# Mutating a minibinder against a bacterial nucleotidyltransferase

The site on this bacterial nucleotidyltransferase poses a mixed chemical problem: exposed leucine, phenylalanine and isoleucine side chains lie beside charged groups and the edge of a strand. A binder has to cover a greasy surface while accommodating its polar neighbors. Here the candidate is a helical minibinder of 77 residues.

Target sequence: MNLNEIKRVLREHKSRLERKYHVGTLGIFGSYVRDEQVEDSDLDILVDFTAPIGLFEFIDLEEELSGLLCTRVDLVSRSALKPYIGKRILSEVQLV

Starting binder sequence: SRRVREAMELAERYLALPPGDPRREEVFEEFKELVEEIMEEDPEEAEELKEALRRFWKLYGIDSEEFREFIIRVIFQ

A model of the two together, with the target as the first chain:
Amino acid sequence: MNLNEIKRVLREHKSRLERKYHVGTLGIFGSYVRDEQVEDSDLDILVDFTAPIGLFEFIDLEEELSGLLCTRVDLVSRSALKPYIGKRILSEVQLV
Amino acid sequence: SRRVREAMELAERYLALPPGDPRREEVFEEFKELVEEIMEEDPEEAEELKEALRRFWKLYGIDSEEFREFIIRVIFQ
């Protein structure tokens, strides 16, 4: 599944994810947006939430995204980014 | 696992308490004791705990230096 197909699948499911998990924004970063991915690369997804979410709901969301996209998703919350590392991620992220 | 869930609830309570609250240090000590028991006693629970801690970090971030240092030692053990 290439980057454009990944974005399409995420857009198709975004309304449901917003309702079920309080997803606000979704973005793709890392190797997939730098076109450096290999077959075993995790898909890096940045998420921002509109309301608090617990740890186990976060784990459920990550697993559901992995199933929808048929690859291992590495989910990171926008609120978890440190200022220095977060600046690099935000400079390359492609929003859905 | 019930013990991994209990440990992660303690970690969430730690983050919910403000820095300087005496309950925060008590919760941290309780968390450390339970984590050490899990890591010593049950390899399957230990792996489940490491995965939960990685997700915890990716959801909340960790600004407390002592908490971060402890979690790093557990994850890379």
């Amino acid at each position: 599944m290439n980057l454009n197909e990944i974005k399409r699948v995420l857009r198709e499911h975004k309304s449901r994810l917003e309702r079920k998990y309080h997803v606000g924004t979704l973005g793709i970063f890392g190797s997939y947006v730098r076109d450096e991915q290999v077959e075993d690369s995790d898909l890096d997804i940045l998420v921002d939430f509109t309301a608090p979410i617990g740890l186990f709901e976060f784990i459920d969301l990550e697993e559901e995204l992995s199933g929808l996209l048929c690859t291992r998703v590495d989910l990171v919350s926008r609120s978890a980014l440190k200022p220095y590392i977060g600046k690099r991620i935000l400079s390359e992220v492609q929003l859905v | 696992s019930r013990r991994v869930r209990e440990a992660m609830e303690l970690a969430e309570r730690y983050l919910a308490l403000p820095p300087g609250d005496p309950r925060r240090e008590e919760v941290f000590e309780e968390f450390k004791e339970l984590v050490e028991e899990i890591m010593e006693e049950d390899p399957e629970e230990a792996e489940e705990l490491k995965e939960a801690l990685r997700r915890f970090w990716k959801l909340y971030g960790i600004d407390s230096e002592e908490f971060r240092e402890f979690i790093i030692r557990v994850i890379f053990q």

All structures, and every rise or fall in binding, come from computation and have not been checked by experiment. Each variant mutates the binder, starting from the best design so far, and is compared with that design.

## Variant 1: Glu29Arg

Glu29, in the binder's second helix, has no stable contact with the target. Reversing its charge leaves predicted affinity about the same. Arginine finds no partner either, and the starting design stays.

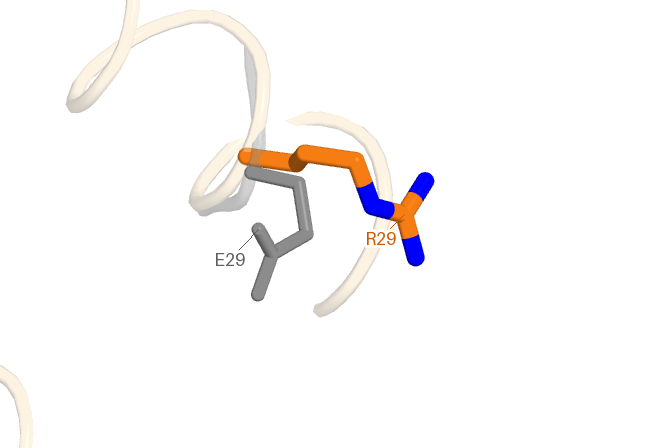
Glu29Arg, with the old side chain in gray and the new in orange; target residues, blue in these close-ups, are too distant to appear. Only one of the repeated predictions is pictured each time, with dashes for its possible hydrogen bonds; only those that persist from model to model count as bonds in the text.

## Variant 2: Ala52Asp

Ala52, in the third helix, grazes target Leu55. The aspartate variant outperforms the starting design in silico and becomes the best design so far. Asp52 brushes target Leu55 and Ile59, but such light contacts do not explain the gain.

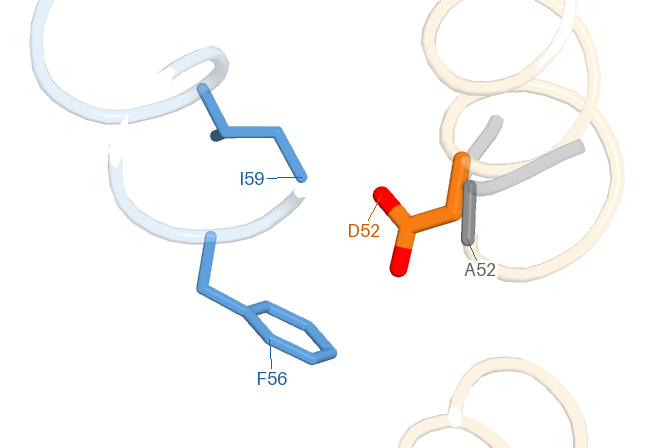
Ala52Asp beside target Phe56 and Ile59.

## Variant 3: Glu12Asp

Glu12, in the first helix, hydrogen-bonds to the backbone of target Leu55. With aspartate, predicted affinity falls sharply, and the mutation is dropped. Asp12 has no lasting contact: it keeps the charge but, being one methylene shorter, probably cannot reach the backbone.

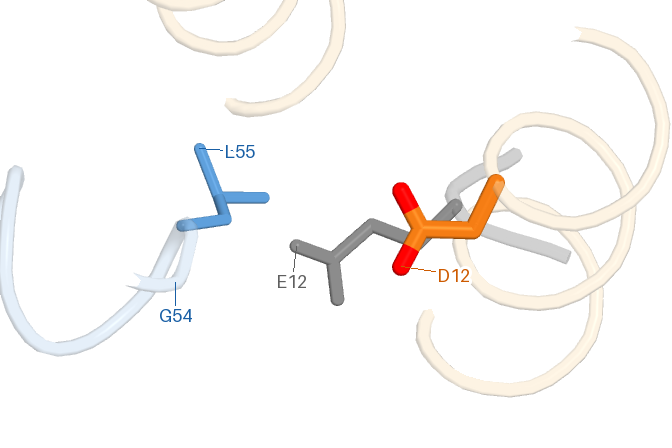
Glu12Asp near target Gly54 and Leu55.

## Variant 4: Arg5Ala

Arg5, also in the first helix, rests against target Phe56. Trimming it to alanine is expected to hurt, so arginine stays. Ala5 only skims the ring, suggesting that the long side chain supplies useful cover for this aromatic surface.

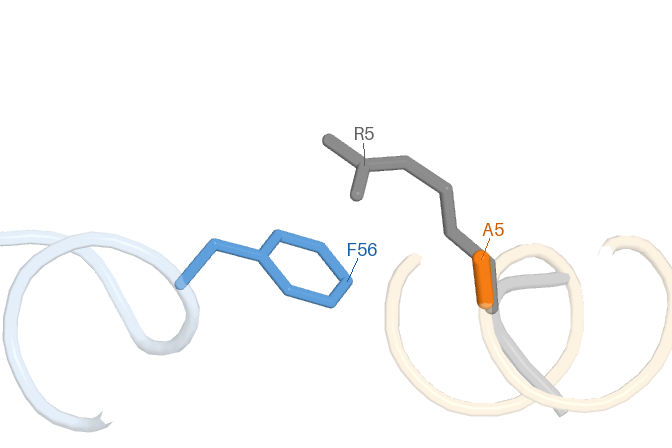
Arg5Ala next to target Phe56.

## Variant 5: Glu12Met

Methionine replaces the glutamate that bonds to target Leu55's backbone. This variant is less likely to bind, by the model, and is set aside. Met12 lightly touches target Leu55 and Phe56, which apparently cannot make up for the lost hydrogen bond.

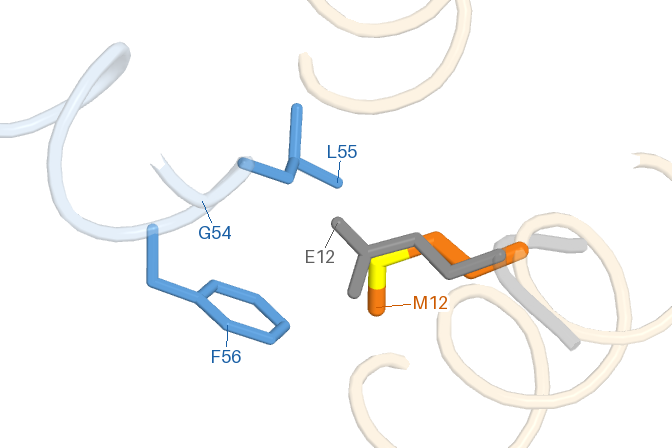
Glu12Met with target Gly54, Leu55 and Phe56.

## Variant 6: Glu51Ala, Arg55Ile, Lys58Arg and Leu59Met

All these positions lie in the third helix, where Glu51 has no regular target partner. Binder Arg55 lies against target Phe58 and Ile59 and forms a salt bridge with Glu62. Binder Lys58 contacts target Phe58 and Val76, pairs with Asp74, and hydrogen-bonds backbone to backbone with Ser77. Binder Leu59 sits against target Leu55 and Phe58.

The variant underperforms badly in silico and is discarded. The model cannot place it reliably on the target. Disturbing several interface residues at once is a plausible cause, but none can be singled out.

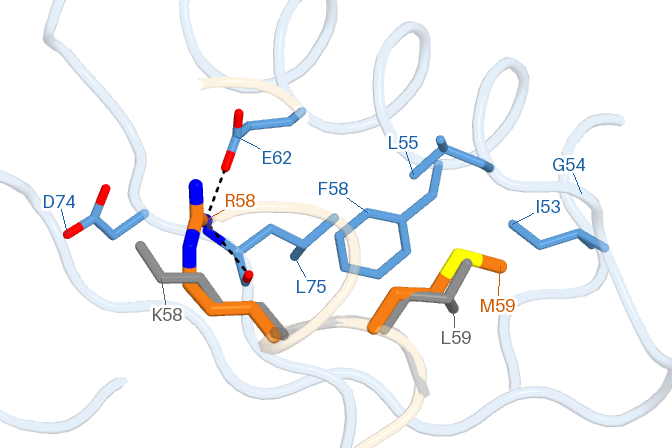
Leu59Met and Lys58Arg, with target residues including Leu55, Phe58, Glu62 and Asp74.

## Variant 7: Arg5Lys, Glu51Ser, Phe56Ile and Tyr60Phe

Binder Arg5 covers target Phe56, binder Phe56 leans on target Leu55, and Glu51 has no lasting contact. Tyr60, in a binder loop, skims target Ile53, Gly54, Leu55, Ser79 and Ala80. Together the mutations are expected to hurt greatly, and none is kept. No trustworthy binding geometry emerges; altered packing around the hydrophobic patch may be responsible, though the individual effects are unknown.

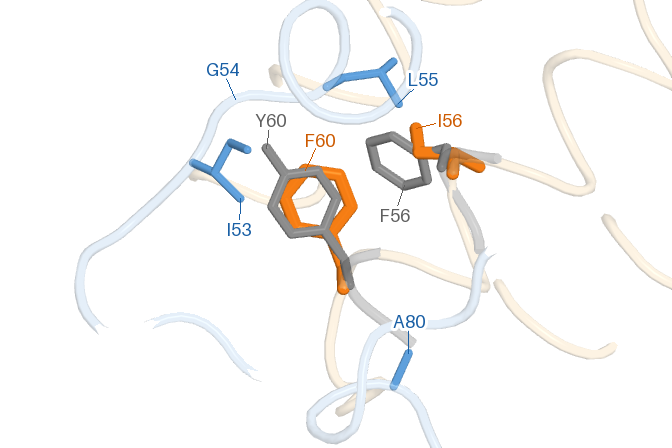
Tyr60Phe and Phe56Ile near target Ile53, Gly54, Leu55 and Ala80.

## Variant 8: Lys58Leu

Binder Lys58 touches target Phe58 and Val76 and bonds with Asp74 and the Ser77 backbone. Predicted affinity falls with leucine, so lysine remains. Leu58 keeps the Val76 contact and backbone bond, and binder Met8 gains contact with target Phe56, but the salt bridge and Phe58 contact disappear. The position seems to want a positive tip as well as a hydrocarbon stem.

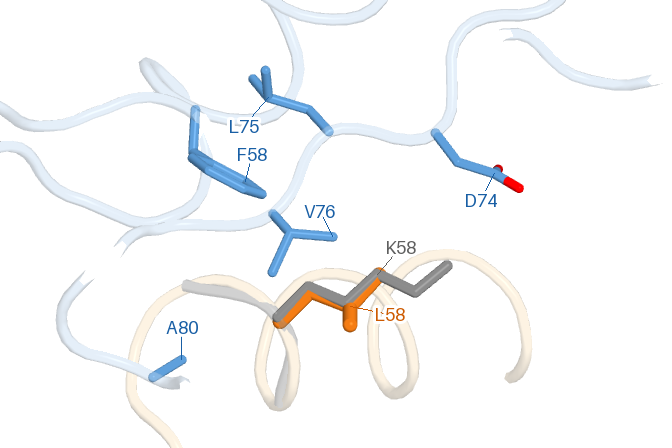
Lys58Leu with target residues including Phe58, Asp74 and Val76.

## Variant 9: Asp63Pro

Asp63, in a binder loop, forms a salt bridge with target Lys82. Proline makes no appreciable difference in silico and is not adopted. Pro63 has no stable target contact, while binder Met8 picks up target Phe56. The salt bridge may be worth little, as is common for solvent-exposed pairs.

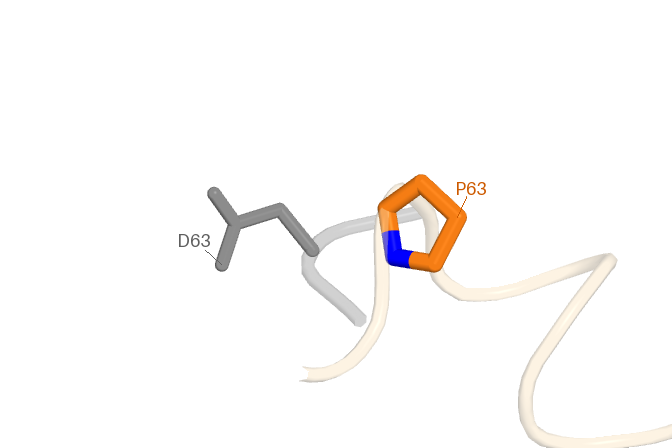
Asp63Pro, with the old binder laid onto the new pose and no target residue near enough to draw.

## Variant 10: Arg5Pro, Glu51Leu, Phe56Tyr and Lys58Glu

Binder Arg5 and Phe56 contact target Phe56 and Leu55, respectively, Lys58 pairs with target Asp74, and Glu51 has no partner. By the model, this combination is far less likely to bind, and it is rejected. Its placement is uncertain. Proline could disrupt the first helix and Glu58 could repel target Asp74, but neither effect is isolated.

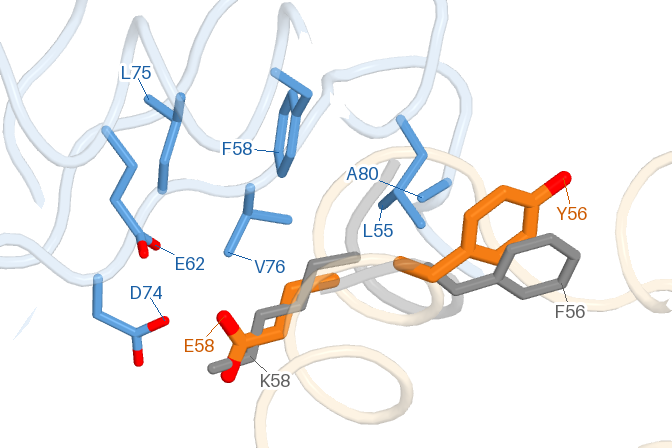
Lys58Glu and Phe56Tyr laid onto the earlier design's pose, with target residues including Leu55, Phe58 and Asp74.

## Variant 11: Glu29Arg

The charge reversal at Glu29, which still has no target partner, now comes in the Asp52 background. Predicted affinity holds roughly level, and glutamate stays. Arg29 again makes no stable contact, consistent with a position away from the interface.

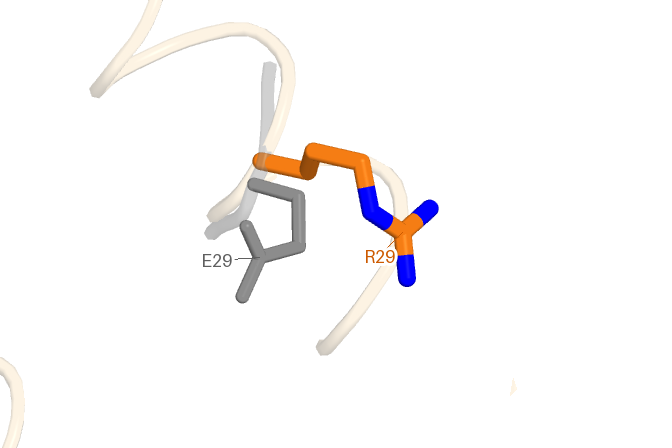
Glu29Arg, with no target residue within drawing distance.

## Variant 12: Glu12Gln

Glutamine matches the length of Glu12, the hydrogen-bond partner of target Leu55, but is neutral. The variant underperforms in silico and is not retained. Gln12 still makes the backbone bond, so the charge probably matters too. Target Leu55 lies at the start of a helix, where exposed backbone NH groups generally favor a carboxylate.

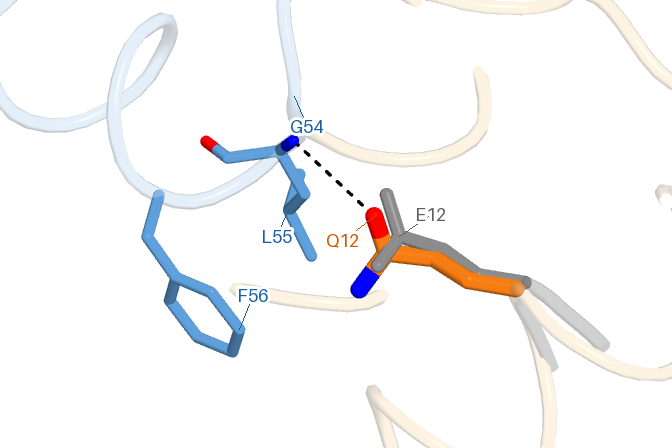
Glu12Gln facing target Gly54, Leu55 and Phe56.

## Variant 13: Asp63Tyr

An aromatic ring replaces the loop aspartate paired with target Lys82. The model finds the variant about as likely to bind, and Asp63 remains. Tyr63 makes no persistent contact, further suggesting that this salt bridge is dispensable.

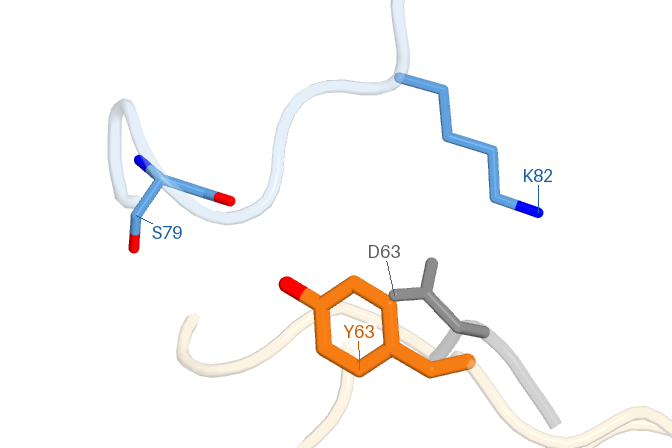
Asp63Tyr near target Ser79 and Lys82.

## Variant 14: Leu53Met

Binder Leu53, in the third helix, has no regular contact with the target. Predicted affinity rises with methionine, and this becomes the best design so far. Met53 makes no stable contact either, so the interface offers no explanation; a change in the binder's internal packing is one possibility.

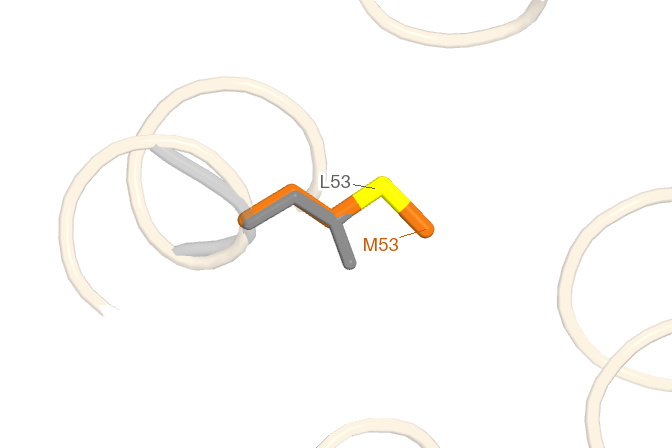
Leu53Met, with no target residue close enough to show.

## Variant 15: Phe56Met

Binder Phe56 presses against target Leu55. Swapping in methionine is expected to hurt, and phenylalanine is kept. Met56 still meets that leucine, and binder Leu59 gains a backbone hydrogen bond to target Ser79. The broad, rigid ring presumably fits better than a flexible chain.

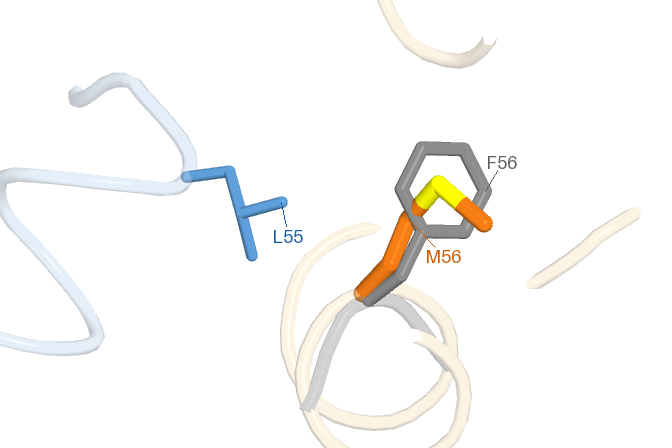
Phe56Met against target Leu55.

## Variant 16: Glu40Arg, Trp57Tyr, Gly61Ala and Glu69Asp

Glu40 and Glu69, in the second and fourth helices, have no lasting target contacts. Trp57 in the third helix and Gly61 in the following loop both graze target Ala80. The combination is more likely to bind, by the model, and all of it is carried forward.

Tyr57 now lies against target Lys82, Ala61 brushes target Ser79 and Ala80, and Arg40 and Asp69 remain without partners. Binder Leu59 gains a backbone hydrogen bond to target Ser79, while binder Lys58 loses target Phe58. An aromatic ring suits lysine's long, cationic side chain, but no single mutation can be credited.

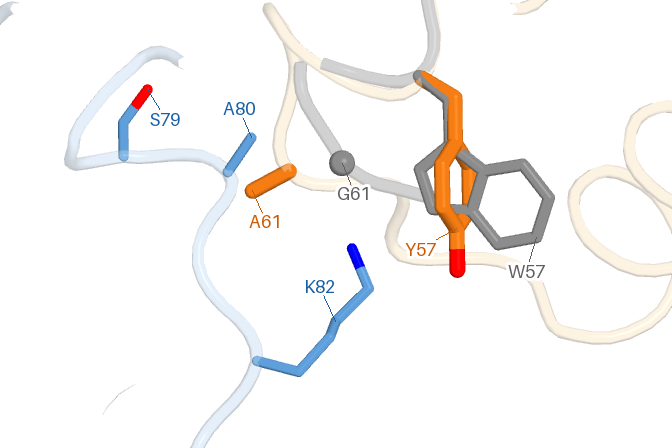
Trp57Tyr and Gly61Ala beside target Ser79, Ala80 and Lys82.

## Variant 17: Arg55Asn

Binder Arg55 covers target Phe58 and Ile59 while pairing with Glu62. Asparagine lowers predicted affinity and is not kept. Asn55 preserves the packing but loses the salt bridge. Binder Lys58 picks up target Glu62 and Phe58, and binder Leu59 loses target Leu55. This rearrangement apparently cannot replace arginine's reach and charge.

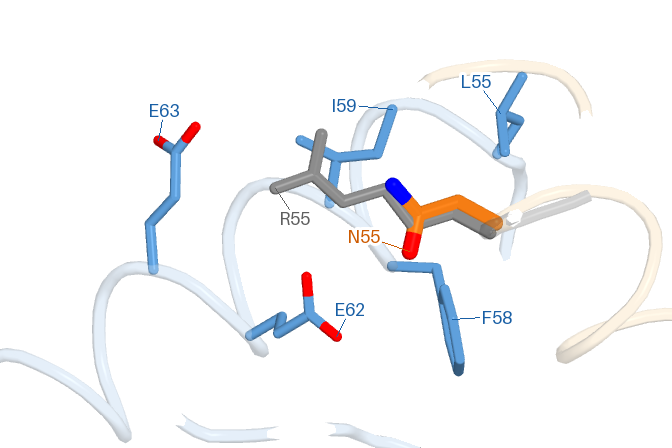
Arg55Asn with target residues including Phe58, Ile59 and Glu62.

## Variant 18: Glu12Arg

Glu12 now both touches target Leu55 and bonds to its backbone. With arginine the variant is much less likely to bind, by the model, so glutamate stays. No dependable pose is found. A bulky cation is probably a poor match for a helix start that prefers a negatively charged acceptor.

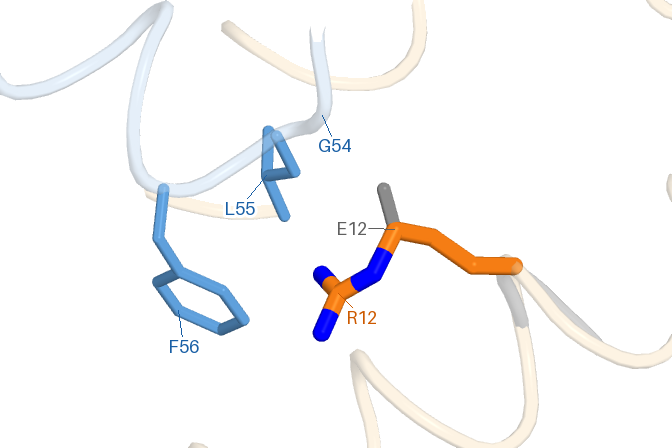
Glu12Arg laid onto the earlier design's pose, near target Gly54, Leu55 and Phe56.

## The final design

The best design overall is variant 16, carrying Glu40Arg, Ala52Asp, Leu53Met, Trp57Tyr, Gly61Ala and Glu69Asp. It far outperforms the starting design in silico, and its interface is predicted with confidence.

Final binder sequence: SRRVREAMELAERYLALPPGDPRREEVFEEFKELVEEIMREDPEEAEELKEDMRRFYKLYAIDSEEFRDFIIRVIFQ

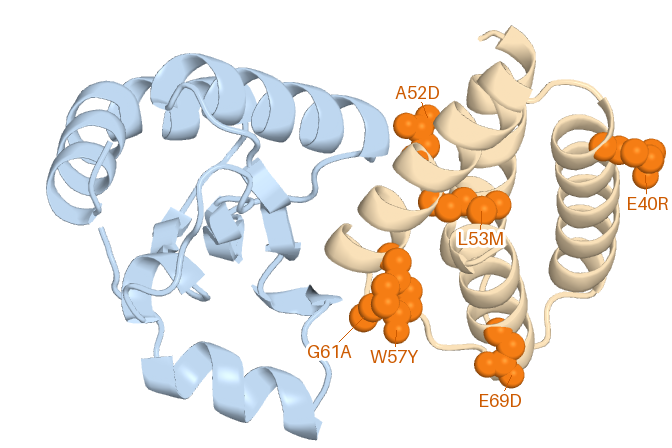
The final complex, with the target pale blue, the binder pale orange, and side chains that differ from the start as orange spheres.

## What this target wants

The predictions favor covering the target's Leu55, Phe56, Phe58 and Ile59 with the binder's first and third helices. Binder Arg5, Met8, Phe56 and Leu59 supply much of that cover, with a long side chain preferred at position 5 and a ring at 56. Met8 and Leu59 are never mutated alone, so their preferences are less clear.

At binder position 12, the model favors glutamate, which has both the reach and the charge for the backbone of target Leu55. Long, positive side chains are favored at binder positions 55 and 58, pairing with target Glu62 and Asp74 while their stems cover hydrophobic surface. Backbone hydrogen bonds to target Ser77 and Ser79, and binder Tyr57 against target Lys82, complete the modelled interface. Binder Asp52 and Met53 are also favored, for reasons the contacts leave open, whereas positions 29 and 63 tolerate the changes tried.

The predictions argue against shortening, neutralizing or reversing the charge of Glu12, removing the positive charge at binder position 55 or 58, or changing several of the main contact residues at once.